Engineer: The target is a stress-response A/B barrel domain-containing protein from Triticeae, possibly just one domain of it.

Its sequence is: MAEFKHLCMAKFKEGVVVEDIIQELTKLAAELDTVKYFGWGKDVLNQEALTQGFTHVFVMTFASAEDLAACMGHEKHTAFAATFMAALDKVVVMDFPLVFVKPAPPLA

The starting 90-residue minibinder is: SRRLLEEVAREVERLAEEAIRDPSKADEHLDYLERVSKDERYRKAVRNAFKVAVRLINPVRDPKGNLSADEAEPVLFFLRYSIRLQLAVS

This is the structural model for those sequences.
Amino acid sequence: MAEFKHLCMAKFKEGVVVEDIIQELTKLAAELDTVKYFGWGKDVLNQEALTQGFTHVFVMTFASAEDLAACMGHEKHTAFAATFMAALDKVVVMDFPLVFVKPAPPLA
Amino acid sequence: SRRLLEEVAREVERLAEEAIRDPSKADEHLDYLERVSKDERYRKAVRNAFKVAVRLINPVRDPKGNLSADEAEPVLFFLRYSIRLQLAVS
């Protein structure tokens, strides 16, 4: 498999400074060699019936499920994980192999 | 087998939860978890699950005693997820 994804959808507790959490997660992702790509996004729909109250999505990309597992067990990640989880009102986690069916067009 | 891996997951989770919630058991459970994590008679995935438990318990233990429920639940959520992930990728 070329890519294995760790997807996290989050709703943060009231009062959380989300920008600080994202900054720390970005720093962590840059320090962990198993993380091929890291990205995040804030929902723009603002329609609770559609988003179920989640506001942010975080995506990490790994070369394999083994690399994802190594990342999640890494000492730096485990040290941060409690802080991240404690900031969340609710969360969904999905780990999956990405099936590519329509690659991005080449840039001109 | 899947049934045996589920039994391992529950055992590691139980020991780790007890260590997080009861400081009087933490050193004993950590010693046991560390020993199994290095015991080559076990499959790598099993050793890794125990290693993750050690890594999660050590840095987040309350040195003054046990964690409150609000402080412990995020750690336990991530611990259960991580243990199950380690076993699933074997």

What is the site like?

Analyst: It spans alanine- and methionine-bearing helices and the neighbouring strands. All structures and outcomes here are computed predictions, with no binding measurements behind them.

Engineer: Binder Tyr81 hydrogen-bonds to target His6 and Asp95 and rests against Met72 and Val93. Does changing tyrosine 81 to phenylalanine reduce affinity?

Analyst: Yes, predicted affinity falls sharply, and no reliable pose emerges. Phenylalanine lacks only the hydroxyl, so those hydrogen bonds probably anchor the binder.

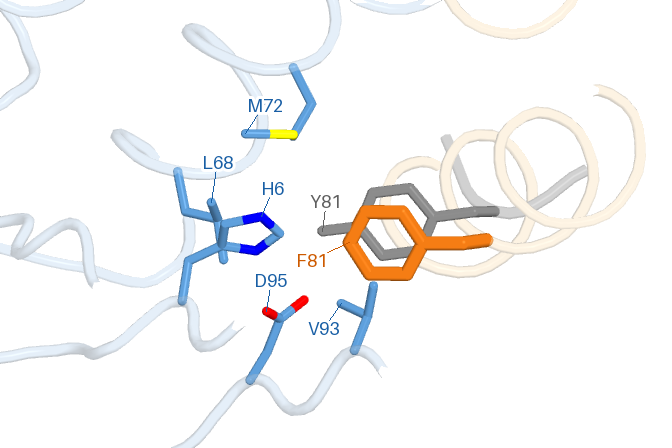
Tyrosine 81 to phenylalanine, old side chain gray and new orange, with target His6, Met72, Val93 and Asp95 in blue. Dashes in these pictures mark polar contacts in a single prediction; only those that persist from model to model count as bonds in the text.

Engineer: Binder Val52 grazes target Gly73, and binder Asn58 has no lasting contact. With valine 52 to alanine and asparagine 58 to aspartate, is the binder less sticky?

Analyst: Yes, it is predicted to be less sticky. Its placement is uncertain, and the sparse original contacts don't explain why.

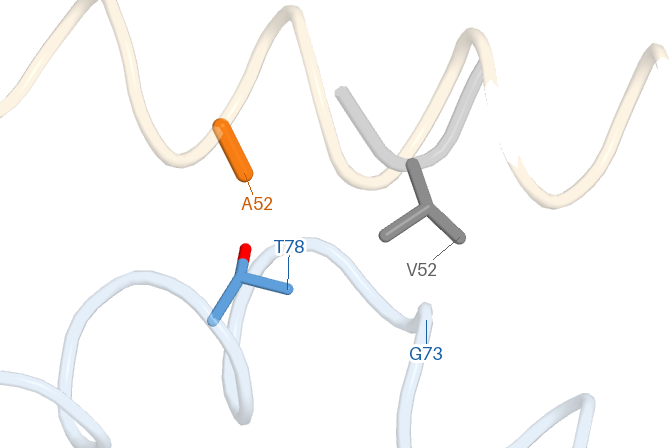
Valine 52 to alanine, overlaid on the earlier pose, with target Gly73 and Thr78.

Engineer: Binder Pro74 lies against target Met85 and Ala86. Could proline 74 to lysine cost some grip?

Analyst: No, the modelled grip tightens, and this becomes the parent sequence. Lysine touches target Met85 and Leu88 and hydrogen-bonds to the Leu88 backbone, while binder Asp70 gains a salt bridge to target Lys13. These gains may outweigh repulsion between the two lysines.

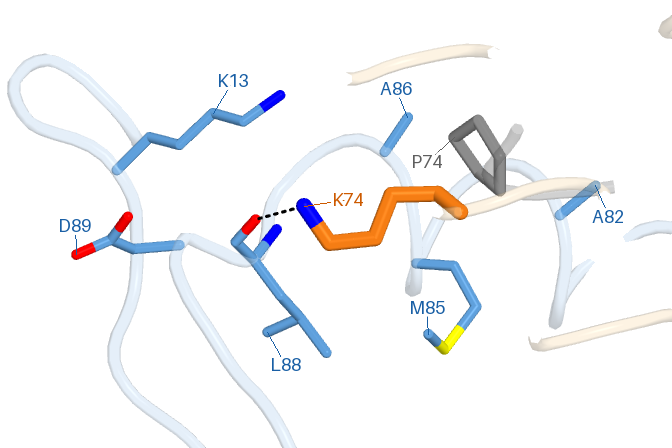
Proline 74 to lysine, with target Lys13, Met85, Ala86 and Leu88.

Engineer: Take lysine 38 to arginine, lysine 74 to proline and tyrosine 81 to glutamine. The first position lacks steady contacts; the others bond to target Leu88 and to His6 and Asp95, respectively. Does this favour or disfavour binding?

Analyst: It strongly disfavours predicted binding, leaving no dependable pose. Losing the tyrosine is a plausible cause, though not isolated here.

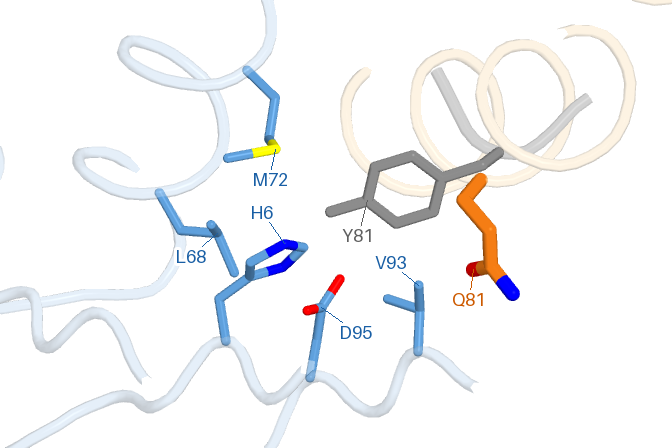
Tyrosine 81 to glutamine, with target His6, Met72 and Asp95.

Engineer: Binder Asp70 pairs with target Lys13, and binder Lys74 reaches target Leu88. Is aspartate 70 to serine with lysine 74 to proline expected to enhance or reduce affinity?

Analyst: It is expected to reduce it greatly. The binder shifts, serine finds no steady partner, and proline returns to target Met85 and Ala86. Losing both polar links probably loosens this end of the helix.

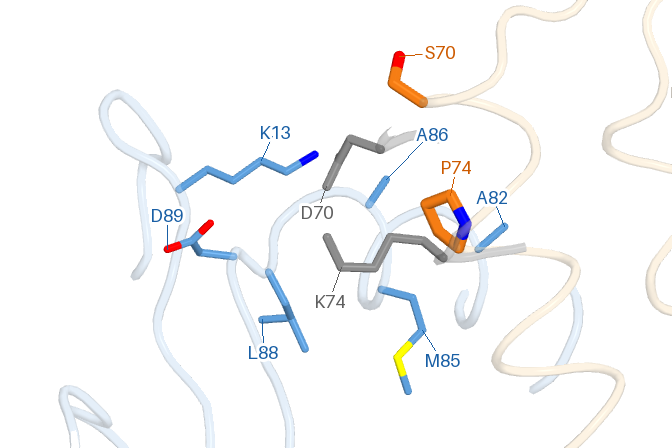
Lysine 74 to proline and aspartate 70 to serine, with target Lys13, Met85 and Leu88.

Engineer: Consider alanine 49 to glycine, lysine 74 to glutamate and tyrosine 81 to glutamate. The alanine brushes target Thr78; the others bond to target Leu88, His6 and Asp95. Does this candidate lose affinity?

Analyst: Yes, predicted affinity plummets, with no trustworthy pose. Glutamate at 81 removes the ring and might repel target Asp95, while glycine could weaken its helix.

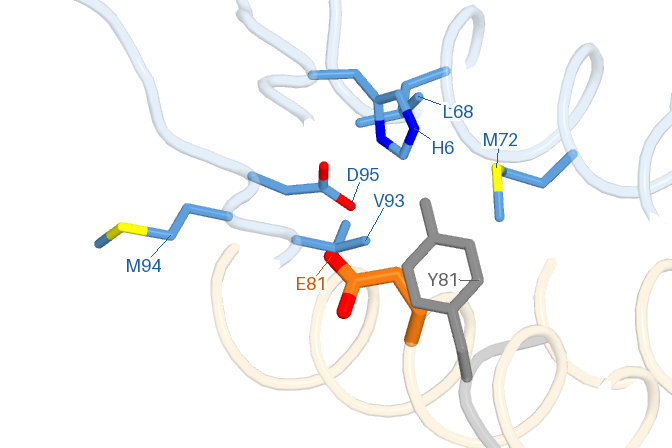
Tyrosine 81 to glutamate, with target His6, Val93 and Asp95.

Engineer: Binder Phe78 touches target Thr78 and Ala81, and binder Gln86 bonds to the target's Ala69 backbone. With phenylalanine 78 to lysine and glutamine 86 to tryptophan, plus tyrosine 81 to threonine beside target His6, is the binder less sticky?

Analyst: Yes, far less sticky as computed, and placement becomes unreliable. Removing two aromatic rings probably strips out central packing, though the tryptophan may contribute.

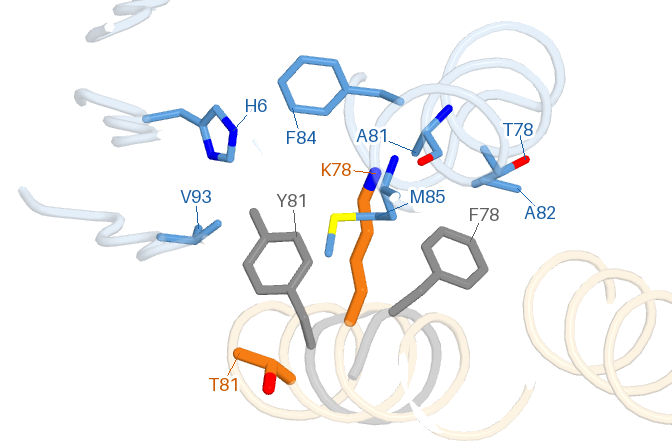
Tyrosine 81 to threonine and phenylalanine 78 to lysine, overlaid on the earlier pose, with target His6, Thr78 and Ala81.

Engineer: Neither binder Leu33 nor Pro59 steadily touches the target. Could leucine 33 to methionine and proline 59 to alanine cost grip?

Analyst: No, the predicted grip tightens, and both join the parent sequence. Methionine makes no steady contact, and alanine only skims target Thr78, Ala79 and Ala82. The pose shifts, bringing binder Val52 against target Gly73, and binder Arg55 against target Gly73 and Glu75. Removing proline may let that helix settle, but neither replacement is tested alone.

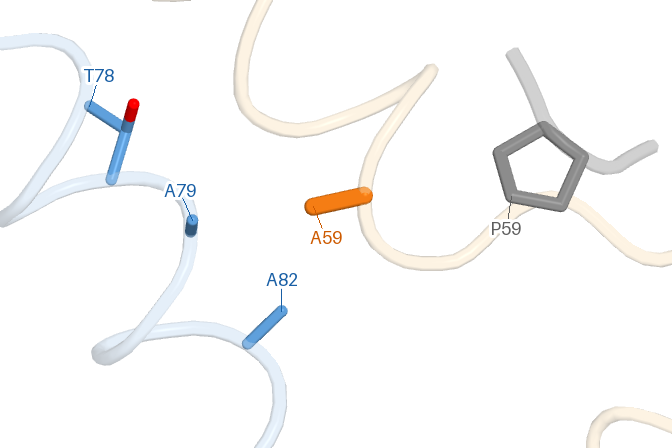
Proline 59 to alanine, the old binder overlaid on the new pose, with target Thr78, Ala79 and Ala82.

Engineer: Binder Val60 rests on target Ala82, and binder Asp70 still pairs with target Lys13. Do valine 60 to tyrosine and aspartate 70 to methionine favour or disfavour binding?

Analyst: They heavily disfavour predicted binding. Tyrosine adds a hydrogen bond to the target's Ala81 backbone, but methionine has no steady partner, and binder Lys74 loses target Met85 and Asp89. The missing salt bridge is again a suspect.

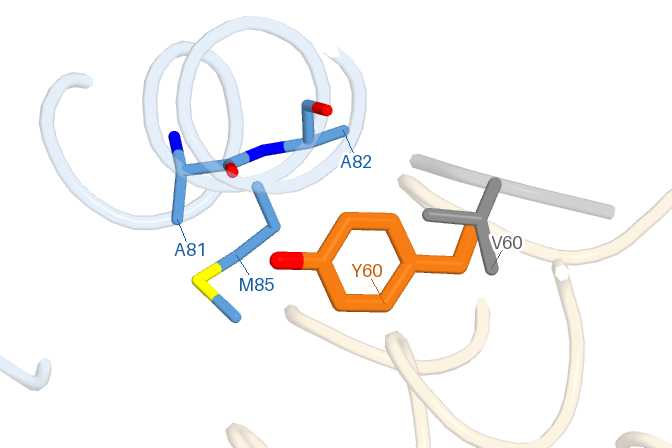
Valine 60 to tyrosine, with target Ala81, Ala82 and Met85.

Engineer: Take phenylalanine 78 to isoleucine, leucine 85 to proline and glutamine 86 to asparagine. On the target, the phenylalanine touches His77, Ala81 and Met85, the leucine Leu68, Ala69 and Met72, and the glutamine Ala69. Should this enhance or reduce affinity?

Analyst: It is expected to reduce it severely, leaving no credible pose. Proline probably disrupts the main binding helix, and the smaller side chains may fall short of their partners.

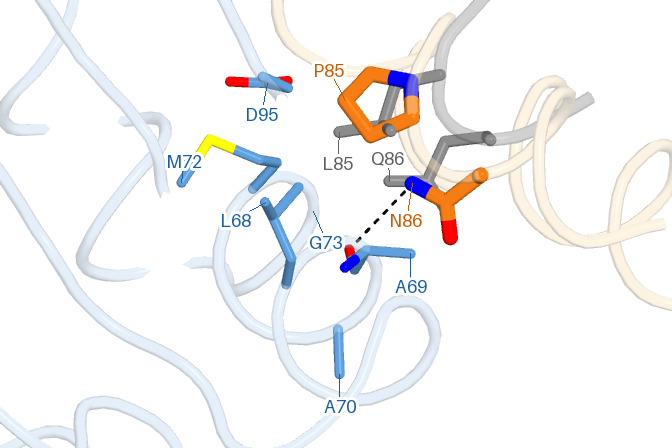
Leucine 85 to proline and glutamine 86 to asparagine, with target Leu68, Ala69 and Met72.

Engineer: Binder Phe50 lacks steady contacts, while Lys74 now meets target Met85 and the Asp89 backbone. Does phenylalanine 50 to tyrosine with lysine 74 to proline reduce affinity?

Analyst: Yes, predicted affinity decreases. Tyrosine gains no steady contact, and proline sits on target Met85 and Ala86. Binder Asp70 loses its salt bridge, suggesting that position 74 influences that pairing.

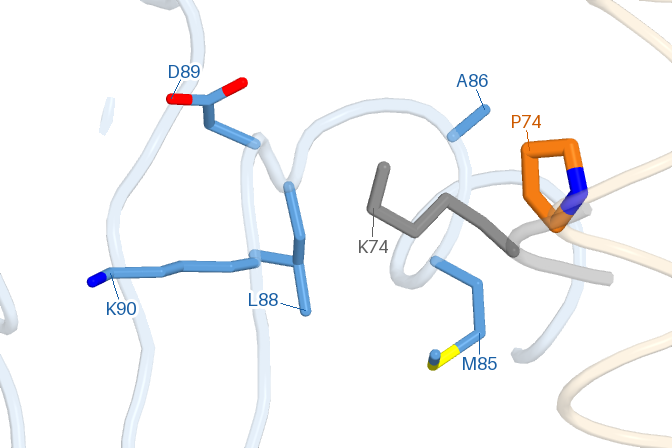
Lysine 74 to proline, with target Met85, Ala86 and Asp89.

Engineer: Binder Asn66, in a loop, and Ile83, in the fourth helix, have no stable target contacts. With asparagine 66 to arginine and isoleucine 83 to valine, is the binder less sticky?

Analyst: No, it is modelled as stickier, and both enter the parent sequence. Neither new residue engages the target, so the contacts offer no explanation.

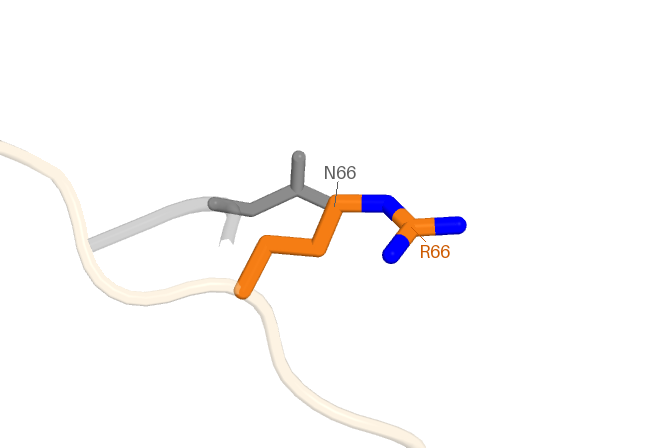
Asparagine 66 to arginine, with no target residue close enough to draw.

Engineer: Binder Phe78 meets target Met72, His77, Ala81 and Met85, and binder Leu85 covers target Leu68, Ala69 and Met72. Could phenylalanine 78 to histidine with leucine 85 to isoleucine cost grip?

Analyst: Yes, the computed grip loosens greatly. Histidine keeps only target Ala81 and Met85, and isoleucine loses Ala69, although binder Val89 reaches target Glu66. A more polar ring and different branching probably fit this hydrophobic patch less well.

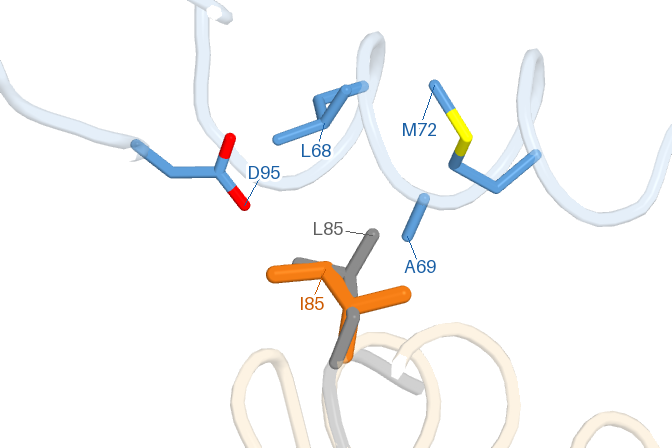
Leucine 85 to isoleucine, with target Leu68, Ala69 and Met72.

Engineer: Binder Glu34 and Glu73 lack steady target partners. Do glutamate 34 to lysine and glutamate 73 to aspartate favour or disfavour binding?

Analyst: Neither: predicted binding is about the same, and the parent sequence stays. Both positions remain unengaged, which probably explains their tolerance.

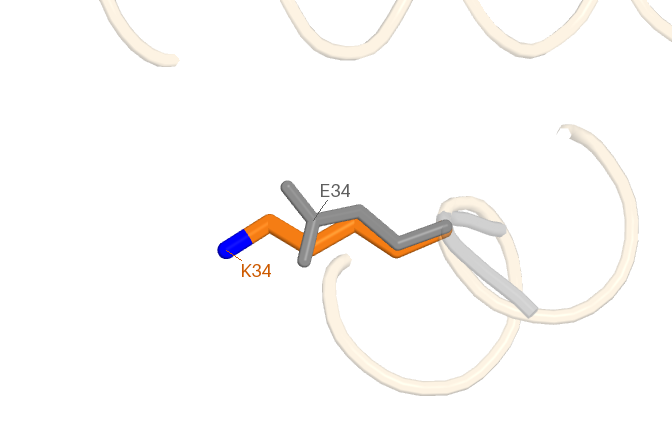
Glutamate 34 to lysine, with no target residue near enough to draw.

Engineer: Binder Ala59 skims the target helix around Ala79, binder Val60 touches target Ala82, and binder Lys74 meets target Met85 and Leu88. Should alanine 59 to arginine, valine 60 to lysine and lysine 74 to arginine enhance or reduce affinity?

Analyst: They are expected to reduce it sharply. Binder Arg74 keeps target Met85 and bonds to the Leu88 and Asp89 backbones, but the other two find no steady partners. The pose shifts, and binder Arg55 loses target Gly73 and Glu75. Long, charged side chains may suit that alanine-rich helix poorly.

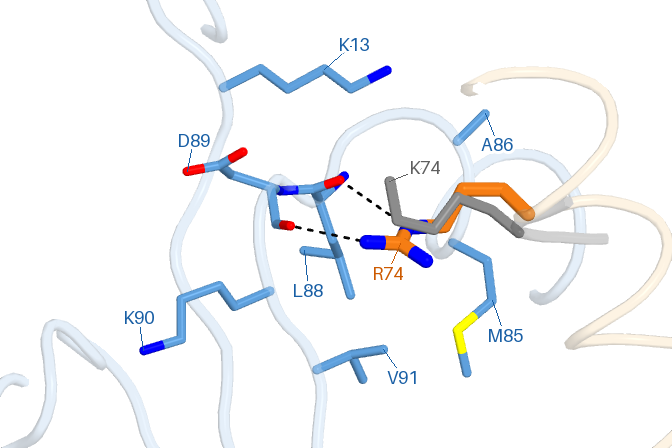
Lysine 74 to arginine, with target Lys13, Met85, Leu88 and Asp89.

Engineer: Binder Asp31 has no lasting contact, Arg55 bonds to the target's Gly73 backbone and touches Glu75 and Thr78, and binder Glu71 rests on target Ala86. Do aspartate 31 to glutamate, arginine 55 to tyrosine and glutamate 71 to isoleucine reduce affinity?

Analyst: No, predicted affinity increases, and all three are kept. Glutamate stays unengaged, tyrosine lies across target His74, Glu75 and Thr78, and isoleucine retains Ala86. Binder Leu56, Ala59 and Phe78 also gain contacts. Broader packing may explain the gain, though no replacement is isolated.

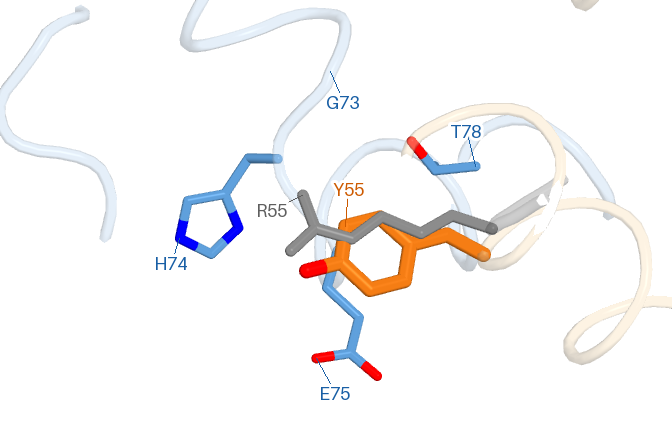
Arginine 55 to tyrosine, with target Gly73, His74, Glu75 and Thr78.

Engineer: Which design comes out best overall?

Analyst: That last candidate, which has a confidently modelled interface and is predicted to bind far better than the starting design.

Its sequence is: SRRLLEEVAREVERLAEEAIRDPSKADEHLEYMERVSKDERYRKAVRNAFKVAVYLINAVRDPKGRLSADIAEKVLFFLRYSVRLQLAVS

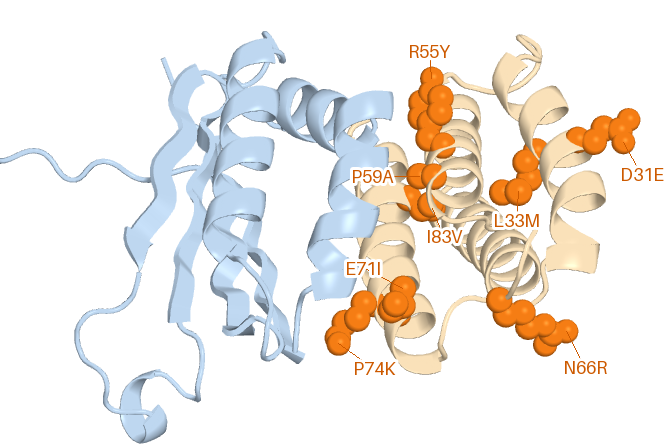
The final complex, target pale blue and binder pale orange, with side chains that differ from the start as orange spheres.

Engineer: What does this target want from a binder?

Analyst: The predictions favour a fourth helix with tyrosine at 81, its hydroxyl bonding to target His6 and Asp95, flanked by hydrophobic Phe78 and Leu85 on the binder. They also favour aspartate at 70 pairing with target Lys13, and lysine at 74 reaching the target backbone near Leu88. On the third helix, the best model uses compact nonpolar residues at 52, 59 and 60, and tyrosine at 55.

They argue most directly against replacing Tyr81, even with phenylalanine, and against proline at 74. Combined replacements also suggest avoiding the loss of Asp70, polar or smaller residues at 78, proline or isoleucine at 85, and long, charged side chains at 59 and 60.